# A nanobody against a Microcystis aeruginosa glycosyltransferase

The surface under this nanobody combines the start of a helix, a loop of mostly small residues with a phenylalanine near its end, and a tyrosine on a neighboring strand. It belongs to a glycosyltransferase family A protein from Microcystis aeruginosa, and the sequence may represent just one domain. All structures and binding outcomes here are computed, not measured.

Target: MLASFNQPILSIVSPTIGNFSGYWLQQLLSVQGNVEFILVYPPGTTAAFIADPRVKILYSLYKGETPQRAFGLMNATGQYILALDDDDFVHPDVVSHIPHPQLSHKLSPSRDLSKNT

Starting nanobody: QVQLQESGGGLVQPGGSLRLSCAASGLTISNYPMSWYRQAPGKERELVATTSNNGDNSQYADSVKGRFTISRDNAKNTVSLQMNSLKPEDTAVYYCNLRFYRGNRLYDYWGQGTQVTVSS

Predicted complex (target, then binder):
């Protein structure tokens, strides 16, 4: 599989406790391109299985959105990183608009696209 | 329909061992992570252990690390929990759990539970 050999263009990092809607997940997975979706759970929780090979489930060492986000950012491998709360949305075509993506619904004050260096 | 059935619970003295088993029907578990939960009287249900679809990665509650081992036998469509060095605090109903998304819908399956009682 040629797609398995290279770095993702974008890592989307989402701290969560698993209470997101199925609608949020469906919209997240509609993002096109070479993307990894990093869902970061706190210790003591269990992720539901998601049948999309771009999804990575991580468990942070400590509870809380900040340590969860930090753990996801440290493990992101994409050229660019987007922090996305588990109730925010991104346009399915976001990769084609890098470095100036358009967010399709609402913005979190703490969310930024950044180049992974 | 998907059904999960736990077995292997019982009464055991402190320091003893039990092995729980969860048999699945209506679904082949080889593609799914599987979990064990427990619920003591008057307490919320808590995660005990979870294992990945191929068994390569397992996670445990701090209270059971080093004493409990989750394992799976995909050929028998079962997941097991080996419980060693049991303590009175481990007394609970133990449940196996399987959950996954299909489309935008969460499917969340639970067994009926098996009682574990650790008492002298």

Numbering is sequential along each chain, with no antibody scheme applied. The binder's CDR3 runs along target Ala48 and Phe49 and reaches the helix at Gly22, Leu25 and Gln26. CDR1 also meets Phe49, while the framework and CDR2 cover target Gly44, Thr46 and Tyr59.

Each variant mutates the current lead, initially the starting nanobody, and replaces it only if predicted to bind better.

## Pro33 to Leu, Arg99 to Gly

Pro33 in CDR1 rests against target Phe49. Arg99 in CDR3 lies on target Ala48 and makes a backbone-to-backbone hydrogen bond with Phe49. The predicted effect on affinity is severely detrimental, and the binder cannot be placed reliably. Both mutations add backbone freedom, which may loosen the loops around Phe49.

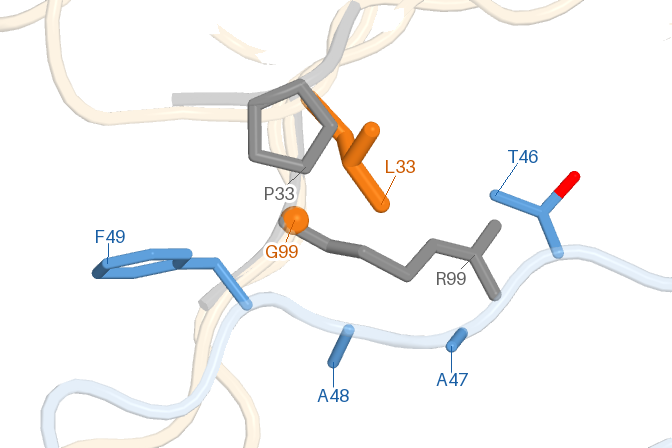
Pro33 to Leu and Arg99 to Gly, overlaid on the earlier pose by target Thr46 to Phe49, with old side chains gray, new ones orange and the target blue. Throughout, dashed lines are the polar contacts of just the one model drawn; the discussion ignores those that don't recur across predictions.

## Arg99 to Tyr, Phe100 to Trp

Arg99 covers target Ala48, and its CDR3 neighbor Phe100 touches target Phe49. These mutations make predicted binding much weaker, leaving no dependable pose. Two adjacent bulky rings may fit poorly where the backbones pair.

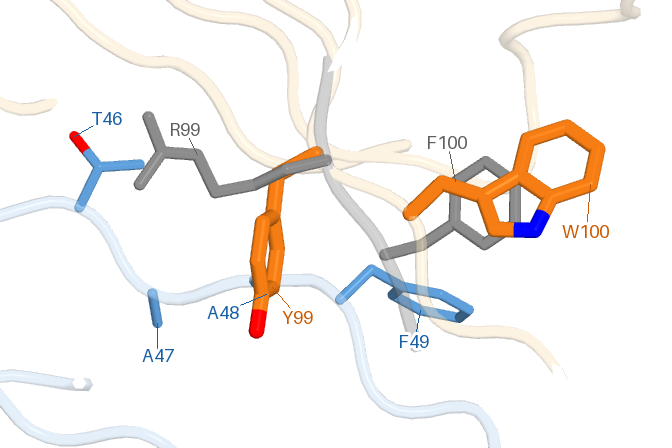
Arg99 to Tyr and Phe100 to Trp, overlaid on the earlier pose near target Ala48 and Phe49.

## Pro33 to Tyr, Asn104 to His

Pro33 touches target Phe49, while Asn104 in CDR3 meets the target helix at Gly22 and Gln26. The pair is likely an improvement and becomes the current lead. Tyr33 reaches target Ala47 and Ile57 as well as Phe49, and His104 adds target Tyr23. Both rings cover more surface, so either could be responsible.

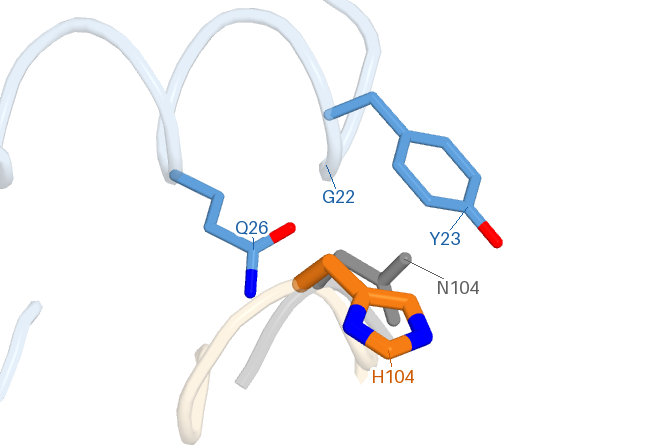
Asn104 to His beside target Gly22, Tyr23 and Gln26.

## Gln59 to Met, Phe100 to Val

In the current lead, CDR2's Gln59 lies against target Tyr59 and hydrogen-bonds to the backbone of target Gly44. Phe100 contacts target Phe49. This variant is predicted to bind far less tightly, and its placement is uncertain. Methionine cannot replace the amide's hydrogen bond and valine has no ring; either loss may matter.

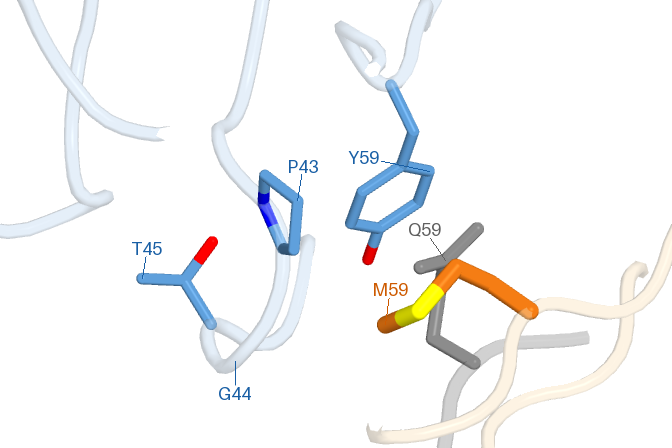
Gln59 to Met among target Pro43, Gly44, Thr45 and Tyr59.

## Arg99 to Tyr, Phe100 to Val

These CDR3 residues lie along target Ala48 and Phe49. Relative to the current lead, the mutations are likely very detrimental to binding, and no trustworthy complex emerges. Tyr99 has now fared badly beside both a large and a small neighbor, which casts suspicion on it without isolating it.

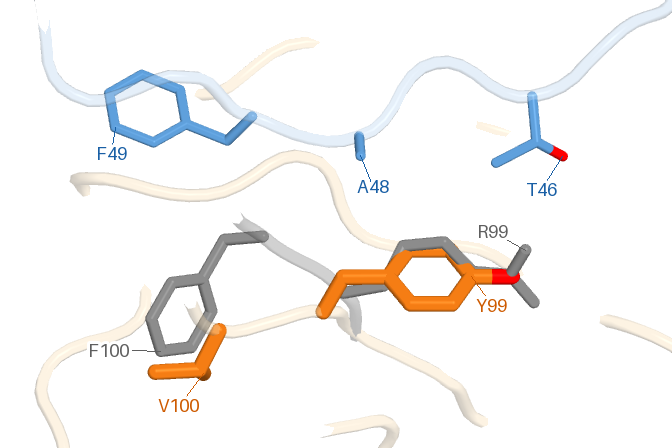
Arg99 to Tyr and Phe100 to Val, overlaid on the earlier pose near target Thr46, Ala48 and Phe49.

## His104 to Tyr, Leu106 to Val

His104 sits against target Gly22, Tyr23 and Gln26, while Leu106, also in CDR3, only grazes target Ala48. The expected effect on affinity is strongly negative, with the pose unresolved. Tyrosine may be too long for the helix site, or valine may support CDR3 less well.

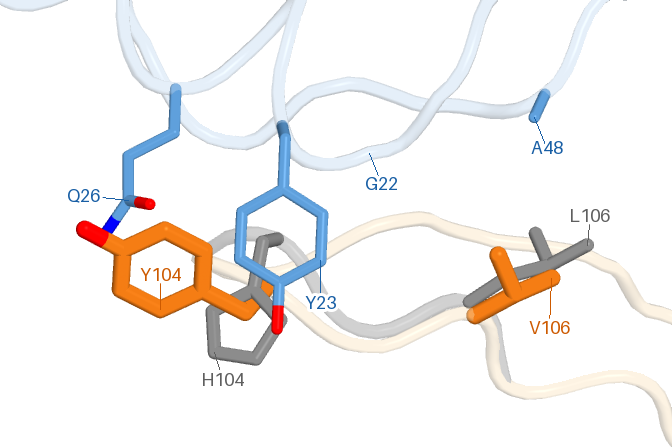
His104 to Tyr and Leu106 to Val, overlaid on the earlier pose by target Gly22, Tyr23, Gln26 and Ala48.

## Tyr33 to Pro

Tyr33 spans target Ala47, Phe49 and Ile57. Restoring proline makes predicted binding stronger, and this variant becomes the current lead. Pro33 touches only Phe49, so its advantage may come from stiffening CDR1. The lead now differs from the start only at His104, which isolates that mutation as beneficial.

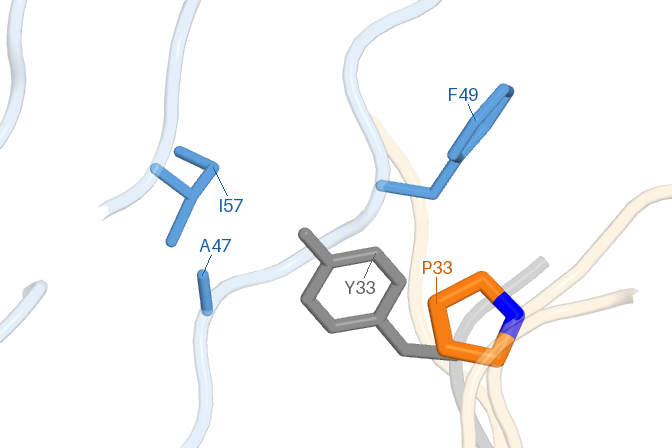
Tyr33 to Pro beside target Ala47, Phe49 and Ile57.

## Asn31 to Arg, Tyr32 to His

In CDR1, Asn31 brushes target Phe49 and Tyr32 rests against it. The pair is likely a setback. Both new residues contact Phe49, so the contacts alone do not explain the decline. A smaller, more polar ring at position 32 may suit the phenylalanine less well.

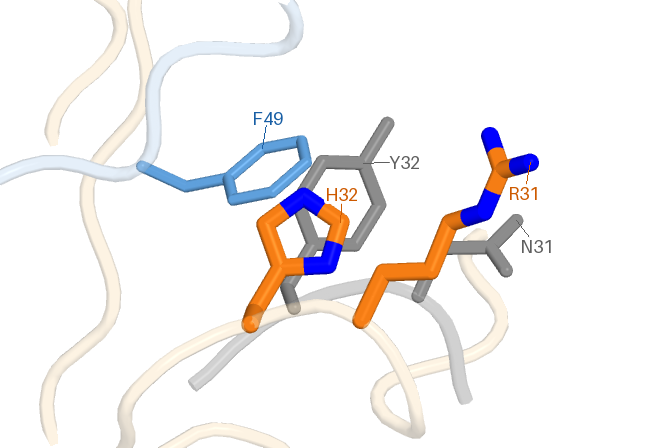
Asn31 to Arg and Tyr32 to His around target Phe49.

## Tyr101 to His, Leu106 to Met

CDR3's Tyr101 nestles among target Phe20, Gly22, Leu25 and Ala48, and its backbone hydrogen-bonds with that of Phe49. Leu106 skims Ala48. The variant is expected to bind far less tightly than the current lead and has no reliable pose. Histidine may be too polar for this hydrophobic site, though Met106 could contribute.

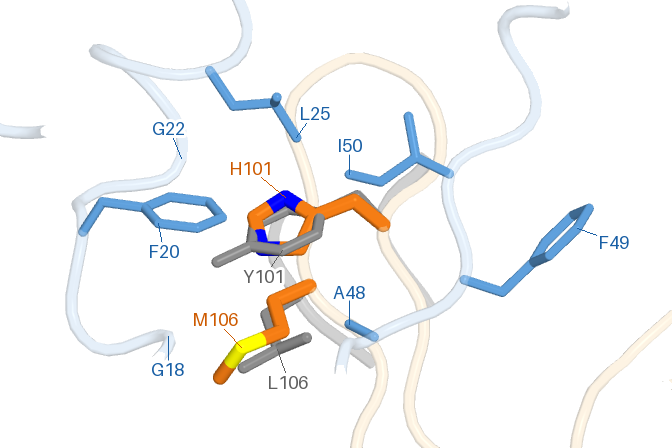
Tyr101 to His and Leu106 to Met, overlaid on the earlier pose near target Phe20, Leu25, Ala48 and Phe49.

## Phe100 to Thr, Tyr101 to Thr

Phe100 meets target Phe49, and Tyr101 fills the space by target Phe20 and Leu25. Replacing both is likely highly detrimental to binding, and the model cannot settle on a placement. Two small polar side chains probably leave much of this nonpolar surface uncovered.

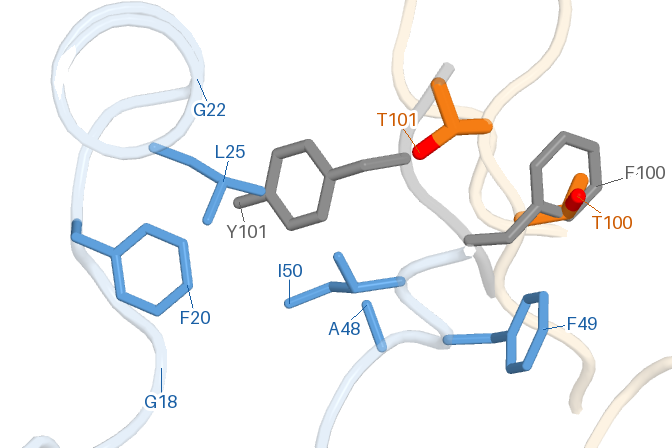
Phe100 to Thr and Tyr101 to Thr, overlaid on the earlier pose near target Phe20, Leu25 and Phe49.

## Thr50 to Ser, Phe100 to Ser

Thr50 in CDR2 makes marginal contact with target Thr46, and Phe100 lies against target Phe49. The predicted effect on affinity is detrimental. Ser50 meets target Tyr59, and Ser100 still touches Phe49. Binder Pro33 gains target Ala47 and Ala48, and binder Asn57 hydrogen-bonds to the Tyr59 backbone, but Tyr101 loses target Gly22. The complex can evidently form without the Phe100 ring, though the new contacts may not repay its loss.

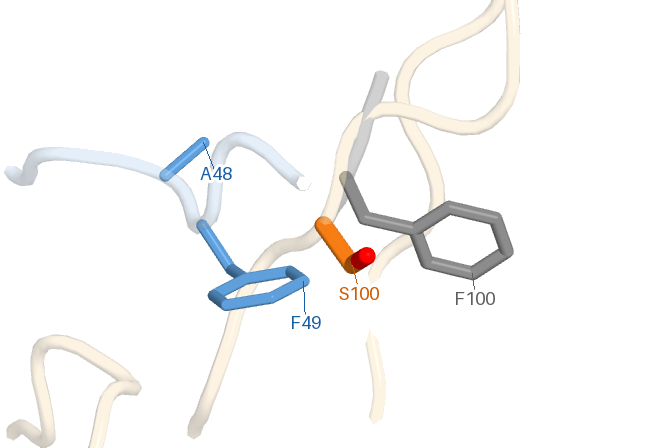
Phe100 to Ser beside target Ala48 and Phe49.

## Pro33 to Glu, Phe100 to Leu

Both original residues touch target Phe49. The mutations make predicted binding much weaker, with no credible pose. Glutamate removes proline's rigidity and brings a charge to a nonpolar contact, a plausible cause that cannot be separated from Leu100.

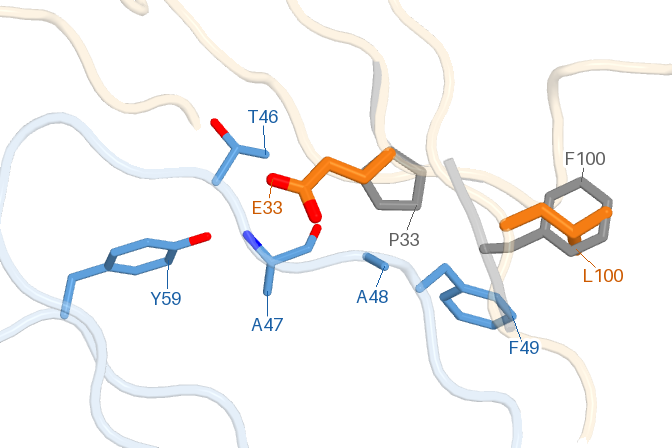
Pro33 to Glu and Phe100 to Leu, overlaid on the earlier pose near target Thr46 to Phe49 and Tyr59.

## Arg99 to Asp, His104 to Asn

Arg99 pairs with the target loop at Ala48 and Phe49. His104 covers target Gly22, Tyr23 and Gln26, and in this lead hydrogen-bonds to Tyr23. The variant is likely a major setback. The binder docks differently: Asp99 touches Gly22 and hydrogen-bonds to its backbone, while Asn104 only brushes target Ala47 to Phe49. Since Asn104 supported the original pose, the short, acidic Asp99 is the likelier cause.

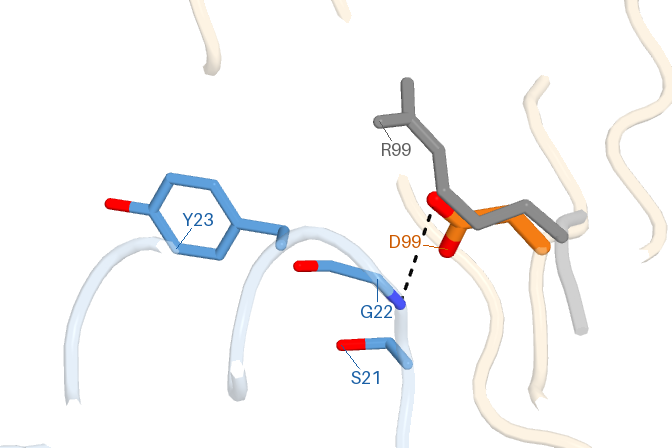
Arg99 to Asp near target Ser21, Gly22 and Tyr23, with the old binder overlaid on the new pose.

## Tyr101 to Phe, Leu106 to Gln

Tyr101 occupies the site between target Phe20, Gly22, Leu25 and Ala48, and Leu106 lightly touches Ala48. This variant is predicted to bind far less tightly than the current lead. Both positions keep their contacts, including the backbone bond to target Phe49, so these offer no explanation. A polar residue at 106 might disturb CDR3's own packing.

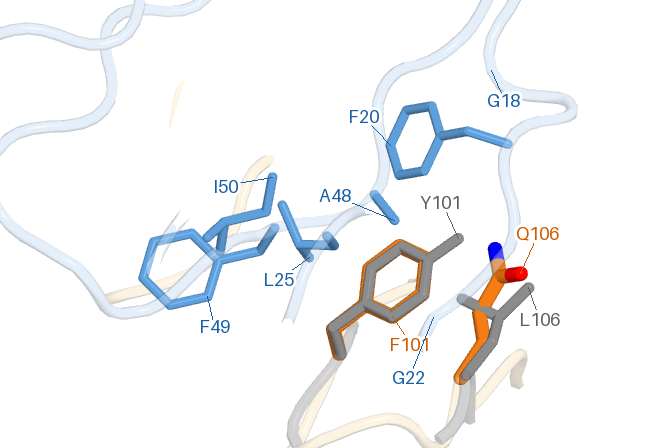
Tyr101 to Phe and Leu106 to Gln near target Phe20, Leu25, Ala48 and Phe49.

## Asn31 to His, Arg99 to Gln

Asn31 sits at the edge of target Phe49, while Arg99 lies across target Ala48 and pairs with the Phe49 backbone. The mutations are likely very damaging to binding, and the pose becomes unreliable. Glutamine lacks arginine's reach and charge, though His31 may share the blame.

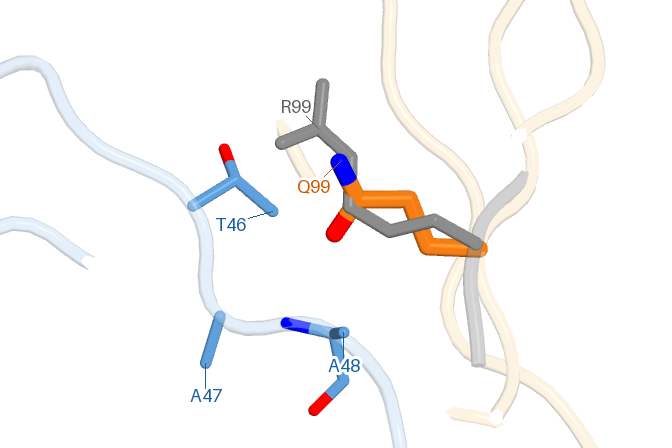
Arg99 to Gln, overlaid on the earlier pose by target Thr46, Ala47 and Ala48.

## Arg99 to Gly

Here Arg99, with its Ala48 contact and backbone bond to target Phe49, changes alone. The predicted effect on affinity is severely detrimental, with no well-defined complex. Glycine could in principle make the same backbone bond, so the arginine side chain probably matters, by covering the target loop or holding CDR3 in shape.

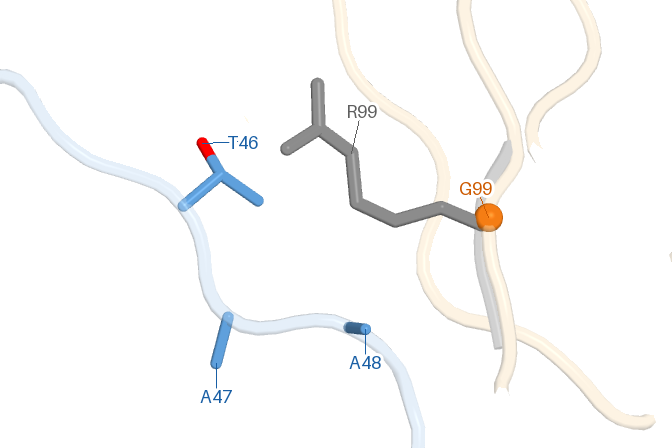
Arg99 to Gly, overlaid on the earlier pose by target Thr46, Ala47 and Ala48.

## Thr50 to Gln, Tyr101 to Phe

Thr50 scarcely reaches target Thr46, and Tyr101 sits among target Phe20, Gly22, Leu25 and Ala48. The mutations make predicted binding stronger, and both enter the current lead. Gln50 hydrogen-bonds to the target's Thr45 backbone, Thr46 and Tyr59, while Phe101 keeps tyrosine's contacts. The longer amide plausibly supplies the gain, but neither mutation is tested alone. Phe101's presence here also points toward Gln106 as the earlier liability.

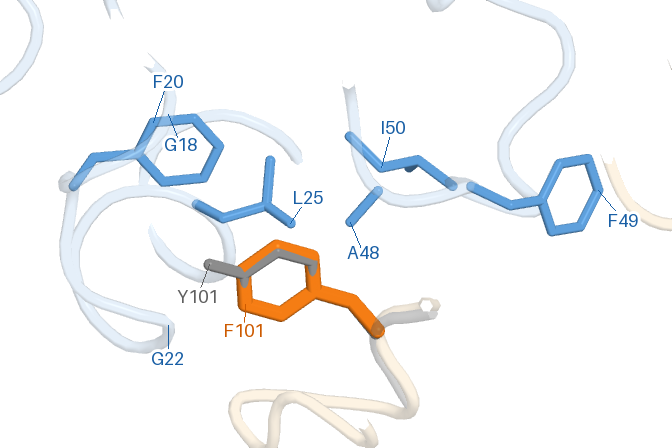
Tyr101 to Phe near target Phe20, Gly22, Leu25, Ala48 and Phe49.

## Tyr32 to Gln

Tyr32 in CDR1 leans on target Phe49. This mutation is likely a large setback. Gln32 still touches Phe49, but contacts shift elsewhere. Binder Pro33 gains target Ala47, and binder Asn53 and Asn57 hydrogen-bond to the backbones of target Val55 and Tyr59. Meanwhile Gln50 loses its bond to target Thr46, binder Leu47 leaves target Thr45, and Arg99 leaves Ala47. The tyrosine ring may help seat the whole binder.

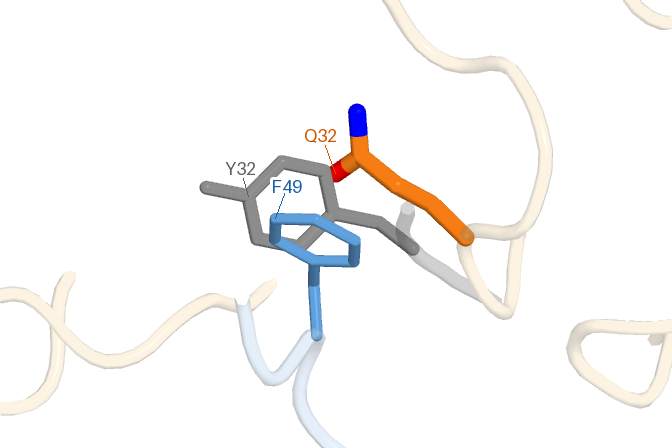
Tyr32 to Gln beside target Phe49, with the old binder overlaid on the new pose.

## The final design and what the target wants

The best design carries Thr50 to Gln, Tyr101 to Phe and Asn104 to His. It is predicted to bind far better than the start, with a confidently modelled interface.

Final nanobody: QVQLQESGGGLVQPGGSLRLSCAASGLTISNYPMSWYRQAPGKERELVAQTSNNGDNSQYADSVKGRFTISRDNAKNTVSLQMNSLKPEDTAVYYCNLRFFRGHRLYDYWGQGTQVTVSS

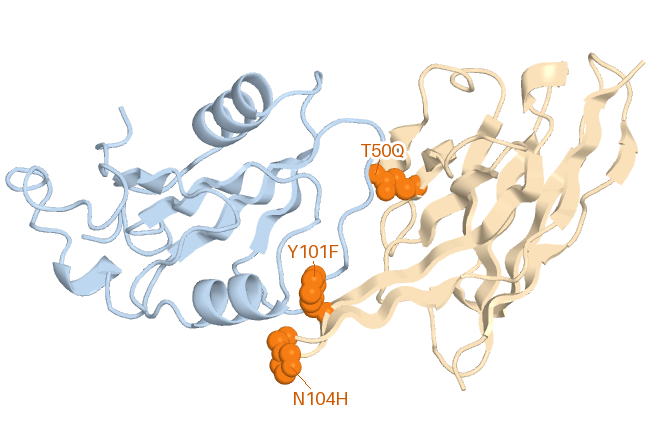
The final complex, with the target pale blue, the binder pale orange and side chains that differ from the start as orange spheres.

The predictions favor a binder that surrounds target Phe49 with Tyr32, Pro33 and Phe100, and pairs with its backbone through positions 99 and 101. They favor arginine at 99, a large aromatic ring at 101 toward target Phe20 and Leu25, and histidine at 104 against target Tyr23. Around target Gly44 to Thr46 and Tyr59, they favor hydrogen-bonding side chains, namely the binder's Tyr37, Gln50 and Gln59, with its Leu47 alongside.

The clearest things to avoid are losing Arg99 and replacing Tyr32 with glutamine. Small or polar residues at 100 and 101, and replacements for Leu106, also accompany weaker predicted binding, though only in paired mutations. Extra contacts alone are a poor guide: at position 33, the predictions prefer compact proline to a tyrosine that touches more of the target.